The target is a DUF222 domain-containing protein from Microbacteriaceae.

Target sequence: MTTPYEQEMLDKMDLLLGAVQLAYAEEIKTARADLRSDPVIAAILDTCEDWTASATVINEAVRVSESGKRTVQRRIADLIGKRALMSRGAGASMSYKSTGLL

Starting binder: EDEVEEALEEIEEEIRRMRRAGGNFSLEDVLDAIHIIFDLFFNSRDELDEEEREELFELLDDLMEIVIPPIKRKR

Modelled complex:
Amino acid sequence: MTTPYEQEMLDKMDLLLGAVQLAYAEEIKTARADLRSDPVIAAILDTCEDWTASATVINEAVRVSESGKRTVQRRIADLIGKRALMSRGAGASMSYKSTGLL
Amino acid sequence: EDEVEEALEEIEEEIRRMRRAGGNFSLEDVLDAIHIIFDLFFNSRDELDEEEREELFELLDDLMEIVIPPIKRKR
């Protein structure tokens, strides 16, 4: 259930992301191409267009990229460190979402 | 020990540094700031008191002003 505060925050976040895309279009294009040259990373980012449960992200990326579970998990950690992926929750309730910028 | 307070102090310090740099900051700097703000919202919003919720709003506005300075980047 989304409160007025939460909806206003989400709207502002969308505006900020759009502003960043405009201000940094060429840097984003380059970073996106570099990241997505790794098929495991591409699979993870494609799976995470919206908030997606960790188990689902891992299973789908393993399936699509034909890579091992450990490799996928390491790539997820790398993407979080590079600010390309956000996480929410903990343990069994962990989920991931890309910012949409990369 | 409140991780929310530490995160708010961190992002305030990051924004202040970017303002002092006068536009001399990178996409990585902006992504770092975005990540902290979004993490607070998605993971800690129920732990934010009313003042902290308003502060998070102001931080988003501050970052927006840093990213899109009026008129100067129109060319």

All structures and outcomes described here are model predictions rather than experimental measurements.

The first variant makes the binder substitutions F38→Y + L63→I + V67→W. F38 lies against target M13, L17 and M86, L63 against L16, and V67 against A19 and V20. The variant ranks far lower than the starting design, which remains the current lead. The model cannot place it reliably, so there are no new contacts to read. A hydroxyl among nonpolar side chains, or an indole in a valine's space, could be responsible.

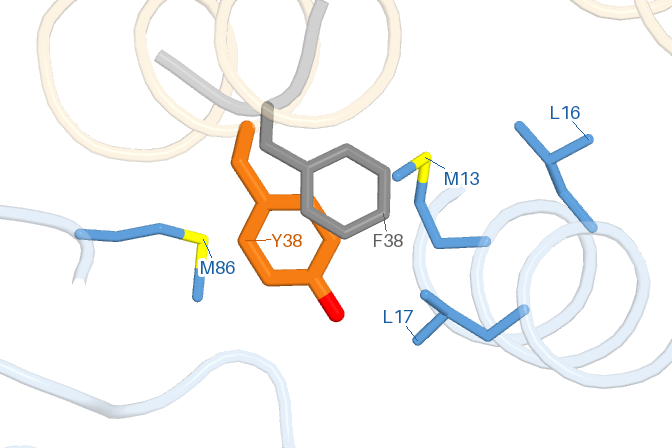
Binder F38→Y beside target M13, L16, L17 and M86, with the old side chain gray, the new one orange and target residues blue. Dashes in these pictures mark polar contacts in a single prediction; the text follows the consensus of the predictions, so the two can differ.

In L27→K + H35→W + L60→P, the original L27 touches target Y24, E27 and I28, H35 rests on R83, and L60 meets M9, K12 and M13. The calculation strongly disfavors the set and finds no dependable binding mode. Proline probably disrupts the binder's third helix, though its effect is not isolated.

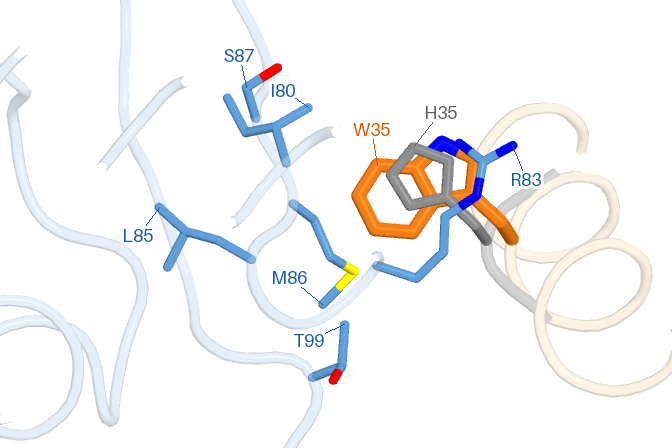
Binder H35→W among target I80, R83, L85 and M86.

Next comes F42→L + N43→T + L63→E. F42 sits among target L10, M13, W51, M86 and R88, N43 hydrogen-bonds to the backbone of S87 and G89, and L63 covers L16. This is predicted to be highly deleterious. The arrangement of the complex becomes uncertain, plausibly because a well-surrounded ring shrinks while a charge arrives beside a target leucine.

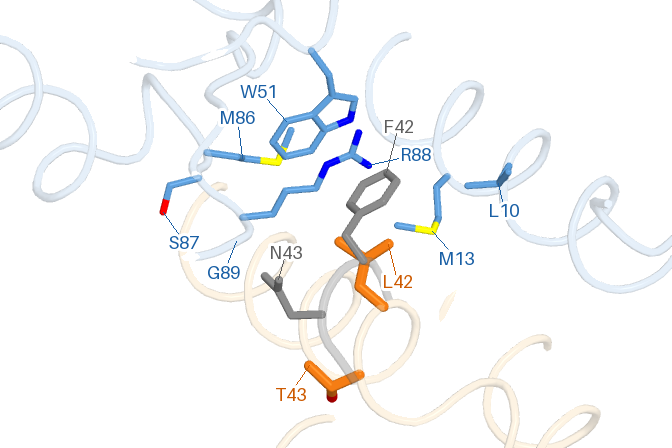
Binder F42→L + N43→T near target M13, W51, M86, S87 and G89.

D32→N + K74→R alters an aspartate that forms a salt bridge with target R83 and a loop lysine with no lasting target contact. The pair is predicted to be neutral and is not kept. N32 still hydrogen-bonds to target R83, which suggests that an uncharged partner can serve here.

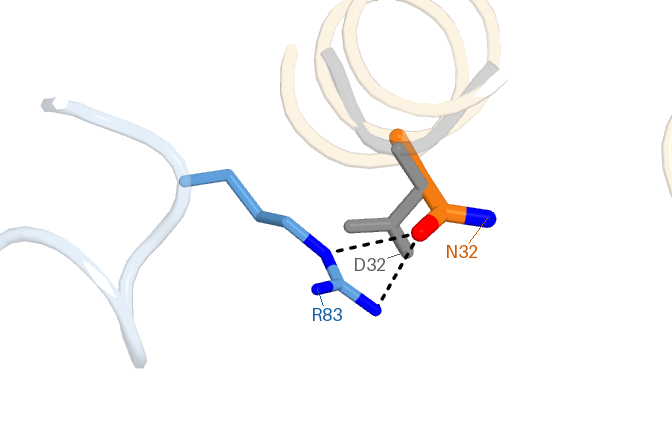
Binder D32→N next to target R83.

F38→Y + F42→L + N43→Q changes both rings that share target M13 and M86, along with the asparagine that reaches the S87 and G89 backbone. By the model, this variant is much less likely to bind. No trustworthy placement emerges, hinting that this stretch of the binder's second helix needs a close fit.

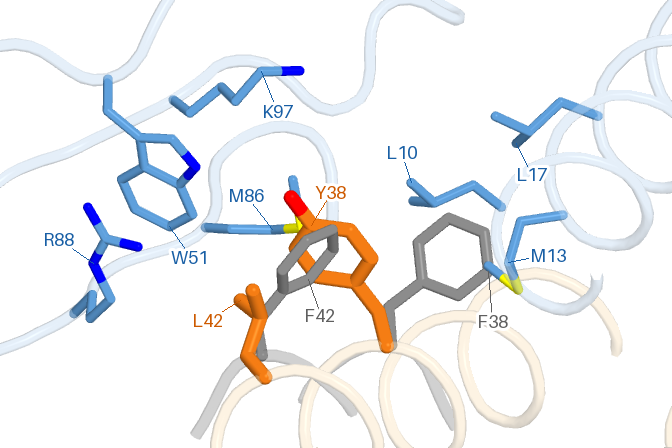
Binder F38→Y + F42→L with target L10, M13, L17, W51 and M86.

F25→L + F57→A replaces two phenylalanines. F25, in a loop, only grazes target Y24, while F57, on the third helix, spreads over target Y5, E8, M9 and K12. The variant ranks higher and becomes the current lead. L25 makes a backbone hydrogen bond to target Y24, A57 just brushes M9 and K12, and binder M64 gains target A19. Removing a ring from a partly charged surface may let the helix settle, but either substitution could supply the gain.

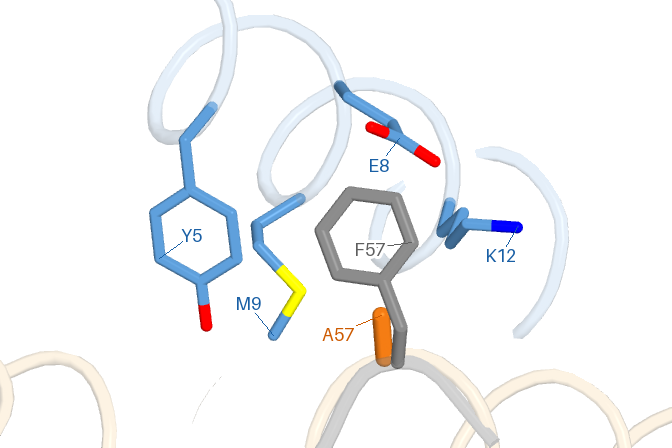
Binder F57→A opposite target Y5, E8, M9 and K12.

On this background, F42→L + L56→V trims the ring among target L10, M13, W51, M86 and R88, and the leucine against M9. Predicted binding is sharply diminished. V56 still reaches target M9, but L42 keeps only M13 and W51, making an underfilled pocket the likelier cause.

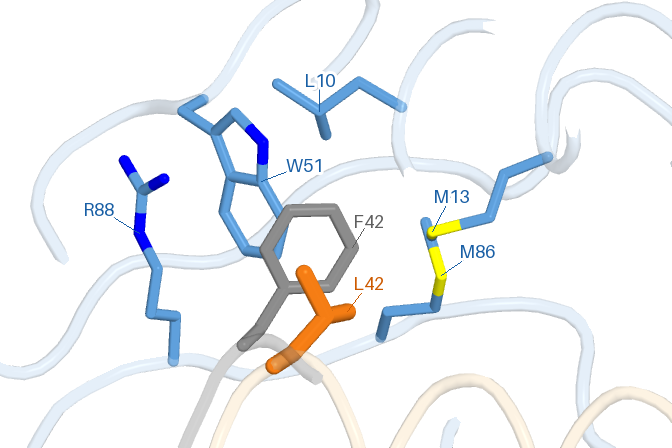
Binder F42→L amid target L10, M13, W51, M86 and R88.

With L27→I + F38→L, the affected contacts are those of L27 with target Y24, E27 and I28, and of F38 with M13, L17 and M86. The pair ranks far below the current lead. I27 retains its partners, whereas L38 loses target L17, binder F42 loses target L10, and the L25 hydrogen bond disappears. Leucine may be too short at 38, and the branched isoleucine may disturb the nearby loop.

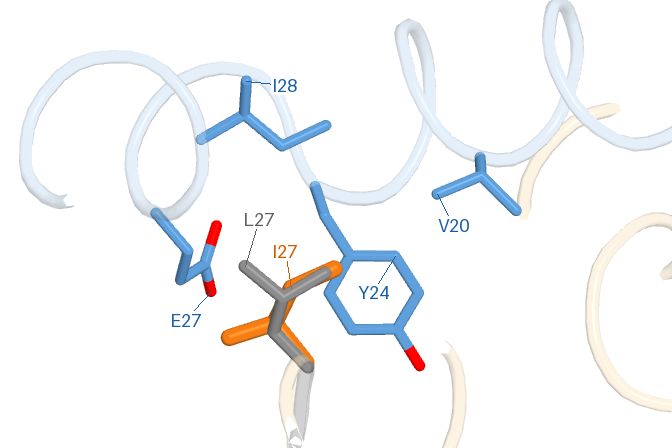
Binder L27→I alongside target V20, Y24, E27 and I28.

L27→W + I34→F + M64→W enlarges three side chains: L27 by target Y24, E27 and I28, I34 on L16, and M64 on L15, L16 and A19. The calculation disfavors it. W27 adds target A31 and L102, and F34 adds M13 and L17, but W64 gives up A19, and binder F38 and F42 lose target L17 and M86, respectively. The extra bulk seems to displace existing packing.

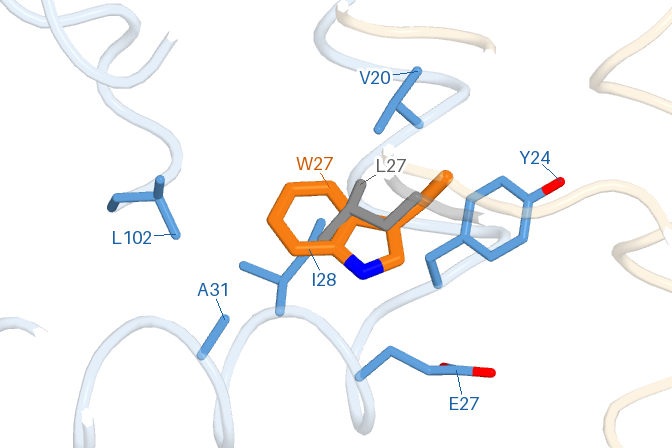
Binder L27→W with target Y24, E27, I28, A31 and L102.

L27→I + F41→M + N43→Q involves the same leucine, the ring spanning target Y5, E6, M9, L10 and M13, and the asparagine bonded to S87 and G89. The predicted effect is strongly deleterious. I27 drops target E27, M41 reaches only M9 and L10, and Q43 keeps the bond to S87 but not G89. Binder F42 also parts from target M13 and M86, so the whole aromatic cluster probably loosens.

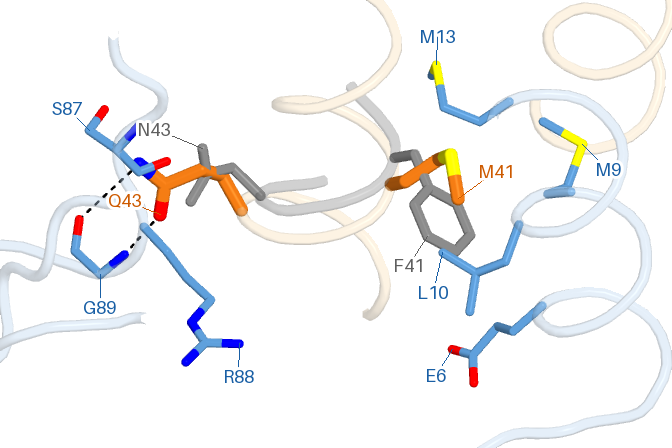
Binder F41→M + N43→Q near target M9, L10, M13, S87 and G89.

In L25→A + I34→T + H35→F, the outgoing L25 bonds to target Y24, I34 touches L16, and H35 both leans on and hydrogen-bonds to R83. The ranking is essentially unchanged, and the current lead stays. A25 preserves the backbone bond, T34 still meets target L16, and F35 trades its hydrogen bond for contact with M86. These positions appear tolerant, although opposing effects could cancel.

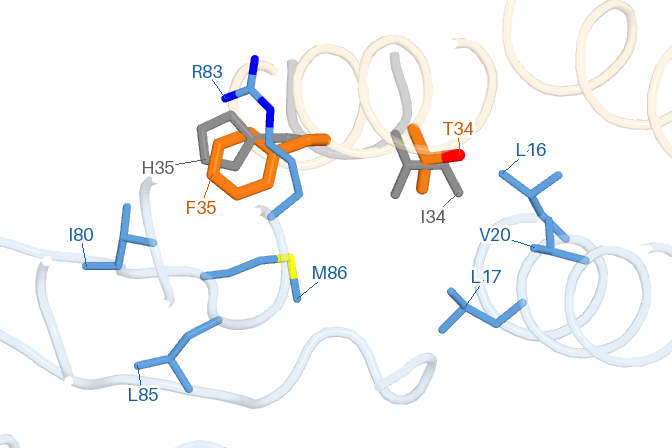
Binder H35→F + I34→T beside target L16, L17, R83 and M86.

D32→S + F42→R swaps out the salt-bridge partner of target R83 and the ring beside L10, M13, W51, M86 and R88. Binding becomes far less likely, by the model. S32 has no stable partner, R42 holds only target M86, and binder N43 loses both bonds to the target backbone. A cation likely suits this mostly nonpolar pocket poorly, especially with target R88 nearby.

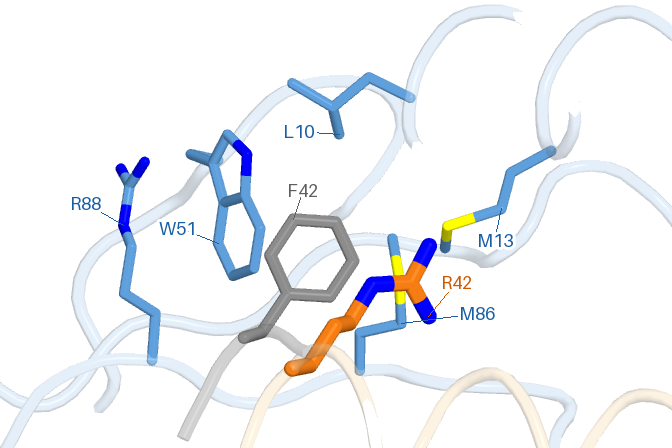
Binder F42→R among target L10, M13, W51, M86 and R88.

L27→F + D32→N + V67→E takes in the leucine by target Y24, E27 and I28, the aspartate paired with R83, and the valine on A19 and V20. This variant ranks lower. F27 adds target L102 and N32 hydrogen-bonds to R83, while E67 leaves the nonpolar patch to bond with Y24. Since D32→N belongs to an earlier neutral pair, the glutamate is the main suspect.

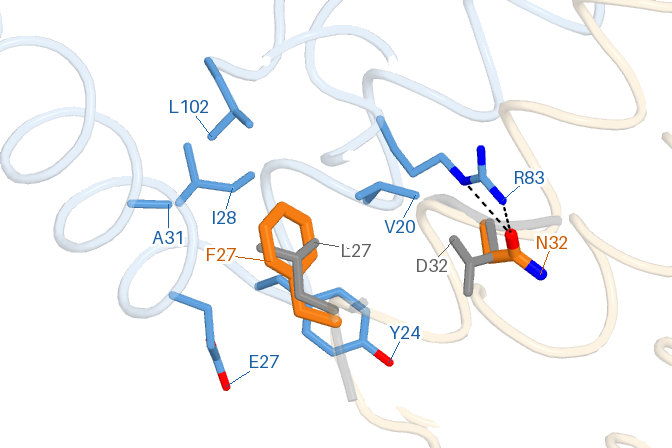
Binder L27→F + D32→N with target Y24, I28, R83 and L102.

H35→F + F41→Y + F42→Y works along the second helix. H35 engages target R83, F41 spans Y5, E6, M9, L10 and M13, and F42 fills the pocket at W51. The calculation favors the combination, and all three substitutions pass into the current lead. F35 lies against target R83, L85 and M86. Both tyrosines lose L10, but Y41 keeps Y5, M9 and M13, and Y42 keeps its other partners. Retaining the rings probably preserves the fit, though the gain cannot be assigned to one substitution.

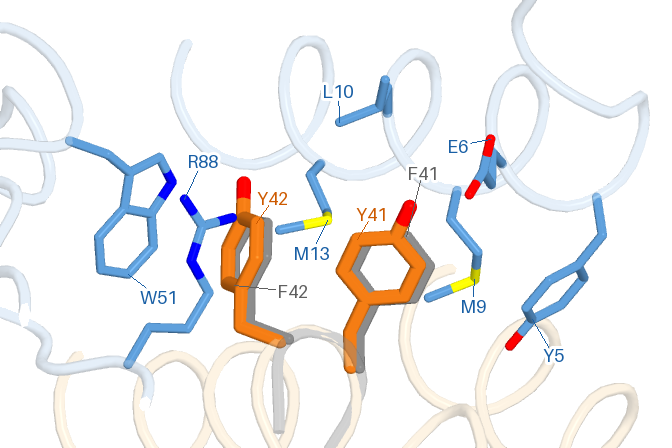
Binder F42→Y + F41→Y facing target Y5, M9, M13, W51 and R88.

On the third helix, R53→H + L56→M + A57→W changes residues touching target Y5, M9 and K12, respectively, with R53 also making a backbone hydrogen bond to Y5. The set is predicted to diminish binding. H53 stays against Y5 without that bond, M56 keeps target M9, and W57 covers E8, M9 and K12. Binder Y41 loses target Y5, so renewed bulk at 57 may shift the helices.

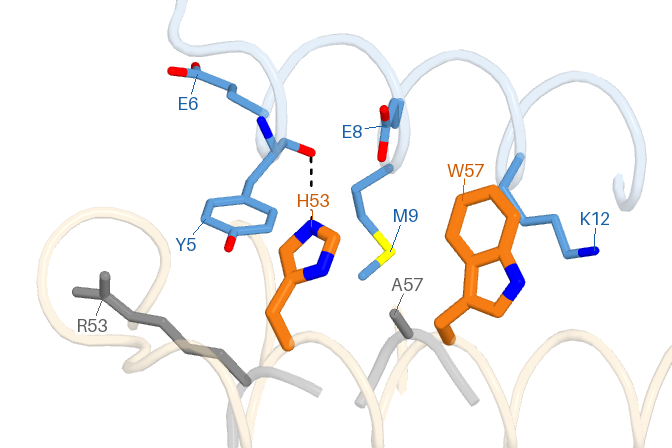
Binder A57→W + R53→H along target Y5, E8, M9 and K12.

Y42→F + R53→E + A57→I alters the tyrosine among target M13, W51, M86 and R88, plus the residues at target Y5 and K12. It ranks much lower than the current lead. F42 regains target L10 and I57 spreads over Y5, E8, M9 and K12, but E53 lacks the hydrogen bond to Y5. Phenylalanine serves at 42 in earlier leads, so charge reversal at 53 or bulk at 57 seems the likelier cause.

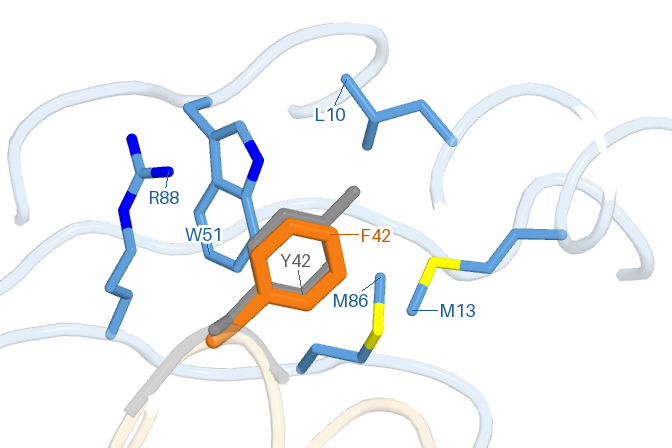
Binder Y42→F with target L10, M13, W51, M86 and R88.

In L27→F + I34→T + D61→T, L27 starts against target Y24, E27 and I28, I34 against L16, and D61 in a salt bridge with K12. The variant is predicted to be beneficial and takes over as the current lead. F27 keeps the leucine's partners and adds target V20, L101 and L102, T34 stays on L16, and T61 hydrogen-bonds to K12. Broader nonpolar coverage at 27 is a plausible contributor, but F27 and W27 also occur in disfavored variants, so the accompanying substitutions appear to matter.

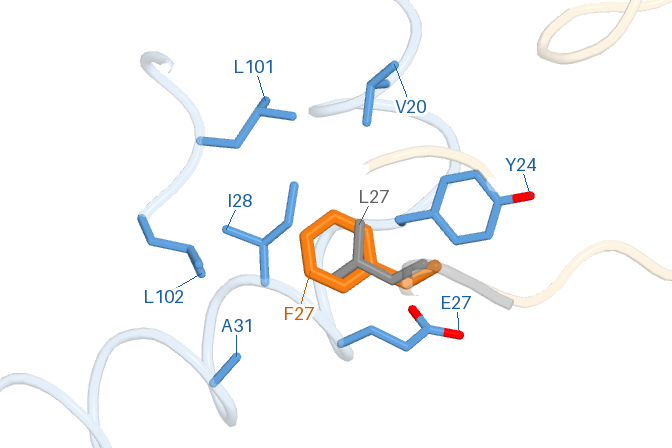
Binder L27→F among target V20, Y24, I28, L101 and L102.

V30→A + R53→Q + I71→A changes the valine on target V20 and Y24, the arginine bonded to Y5, and a loop residue with no persistent target contact. The calculation heavily disfavors it. Binder A30 and F27 both lose target V20, and Q53 touches Y5 without the hydrogen bond. Loosening both ends of the interface together could explain the size of the drop.

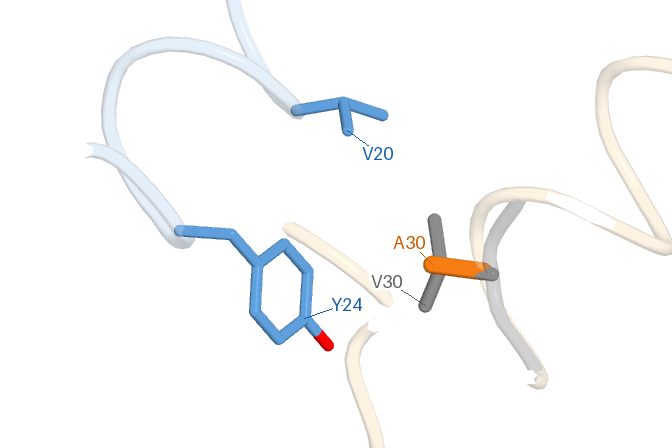
Binder V30→A beside target V20 and Y24.

The best design overall carries F25→L + L27→F + I34→T + H35→F + F41→Y + F42→Y + F57→A + D61→T. It ranks far higher than the start, and its interface is predicted with confidence.

Final binder: EDEVEEALEEIEEEIRRMRRAGGNLSFEDVLDATFIIFDLYYNSRDELDEEEREELAELLTDLMEIVIPPIKRKR

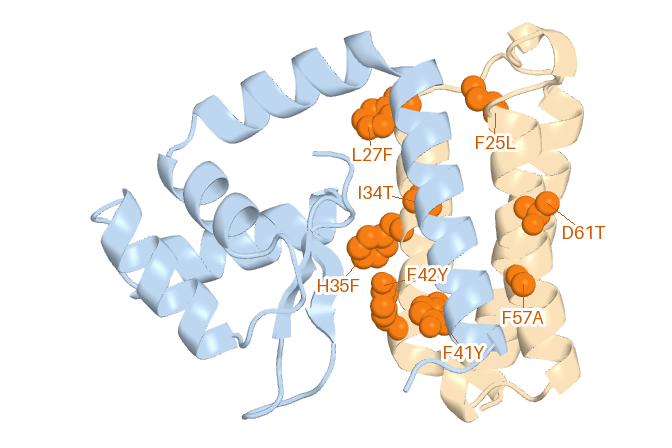
The final complex, with the target pale blue, the binder pale orange and side chains that differ from the start as orange spheres.

The predictions favor a binder that covers the nonpolar face of the target helix from M9 to I28, together with the neighboring strand around M86. Aromatic rings at binder 38, 41 and 42 carry the center: phenylalanine at 38, and tyrosine or phenylalanine at the other two. Beside them, asparagine at 43 bonds to the target backbone. The favored combination also has phenylalanine at 27 and valine at 30 over target V20 and Y24, with phenylalanine at 35 and a hydrogen-bond acceptor at 32 against target R83. On the third helix, it keeps arginine at 53, alanine at 57, a polar partner for target K12 at 61, and medium-sized nonpolar side chains at 56, 60, 63, 64 and 67.

The calculation disfavors variants with leucine or arginine at 42, leucine or tyrosine at 38, glutamate at 63 or 67, proline at 60, alanine at 30, or replacements for N43 or R53. Added bulk at 34, 57 and 64 also accompanies lower rankings, even where it brings new contacts. Because every variant combines substitutions, these preferences are firmer for combinations than for any single position.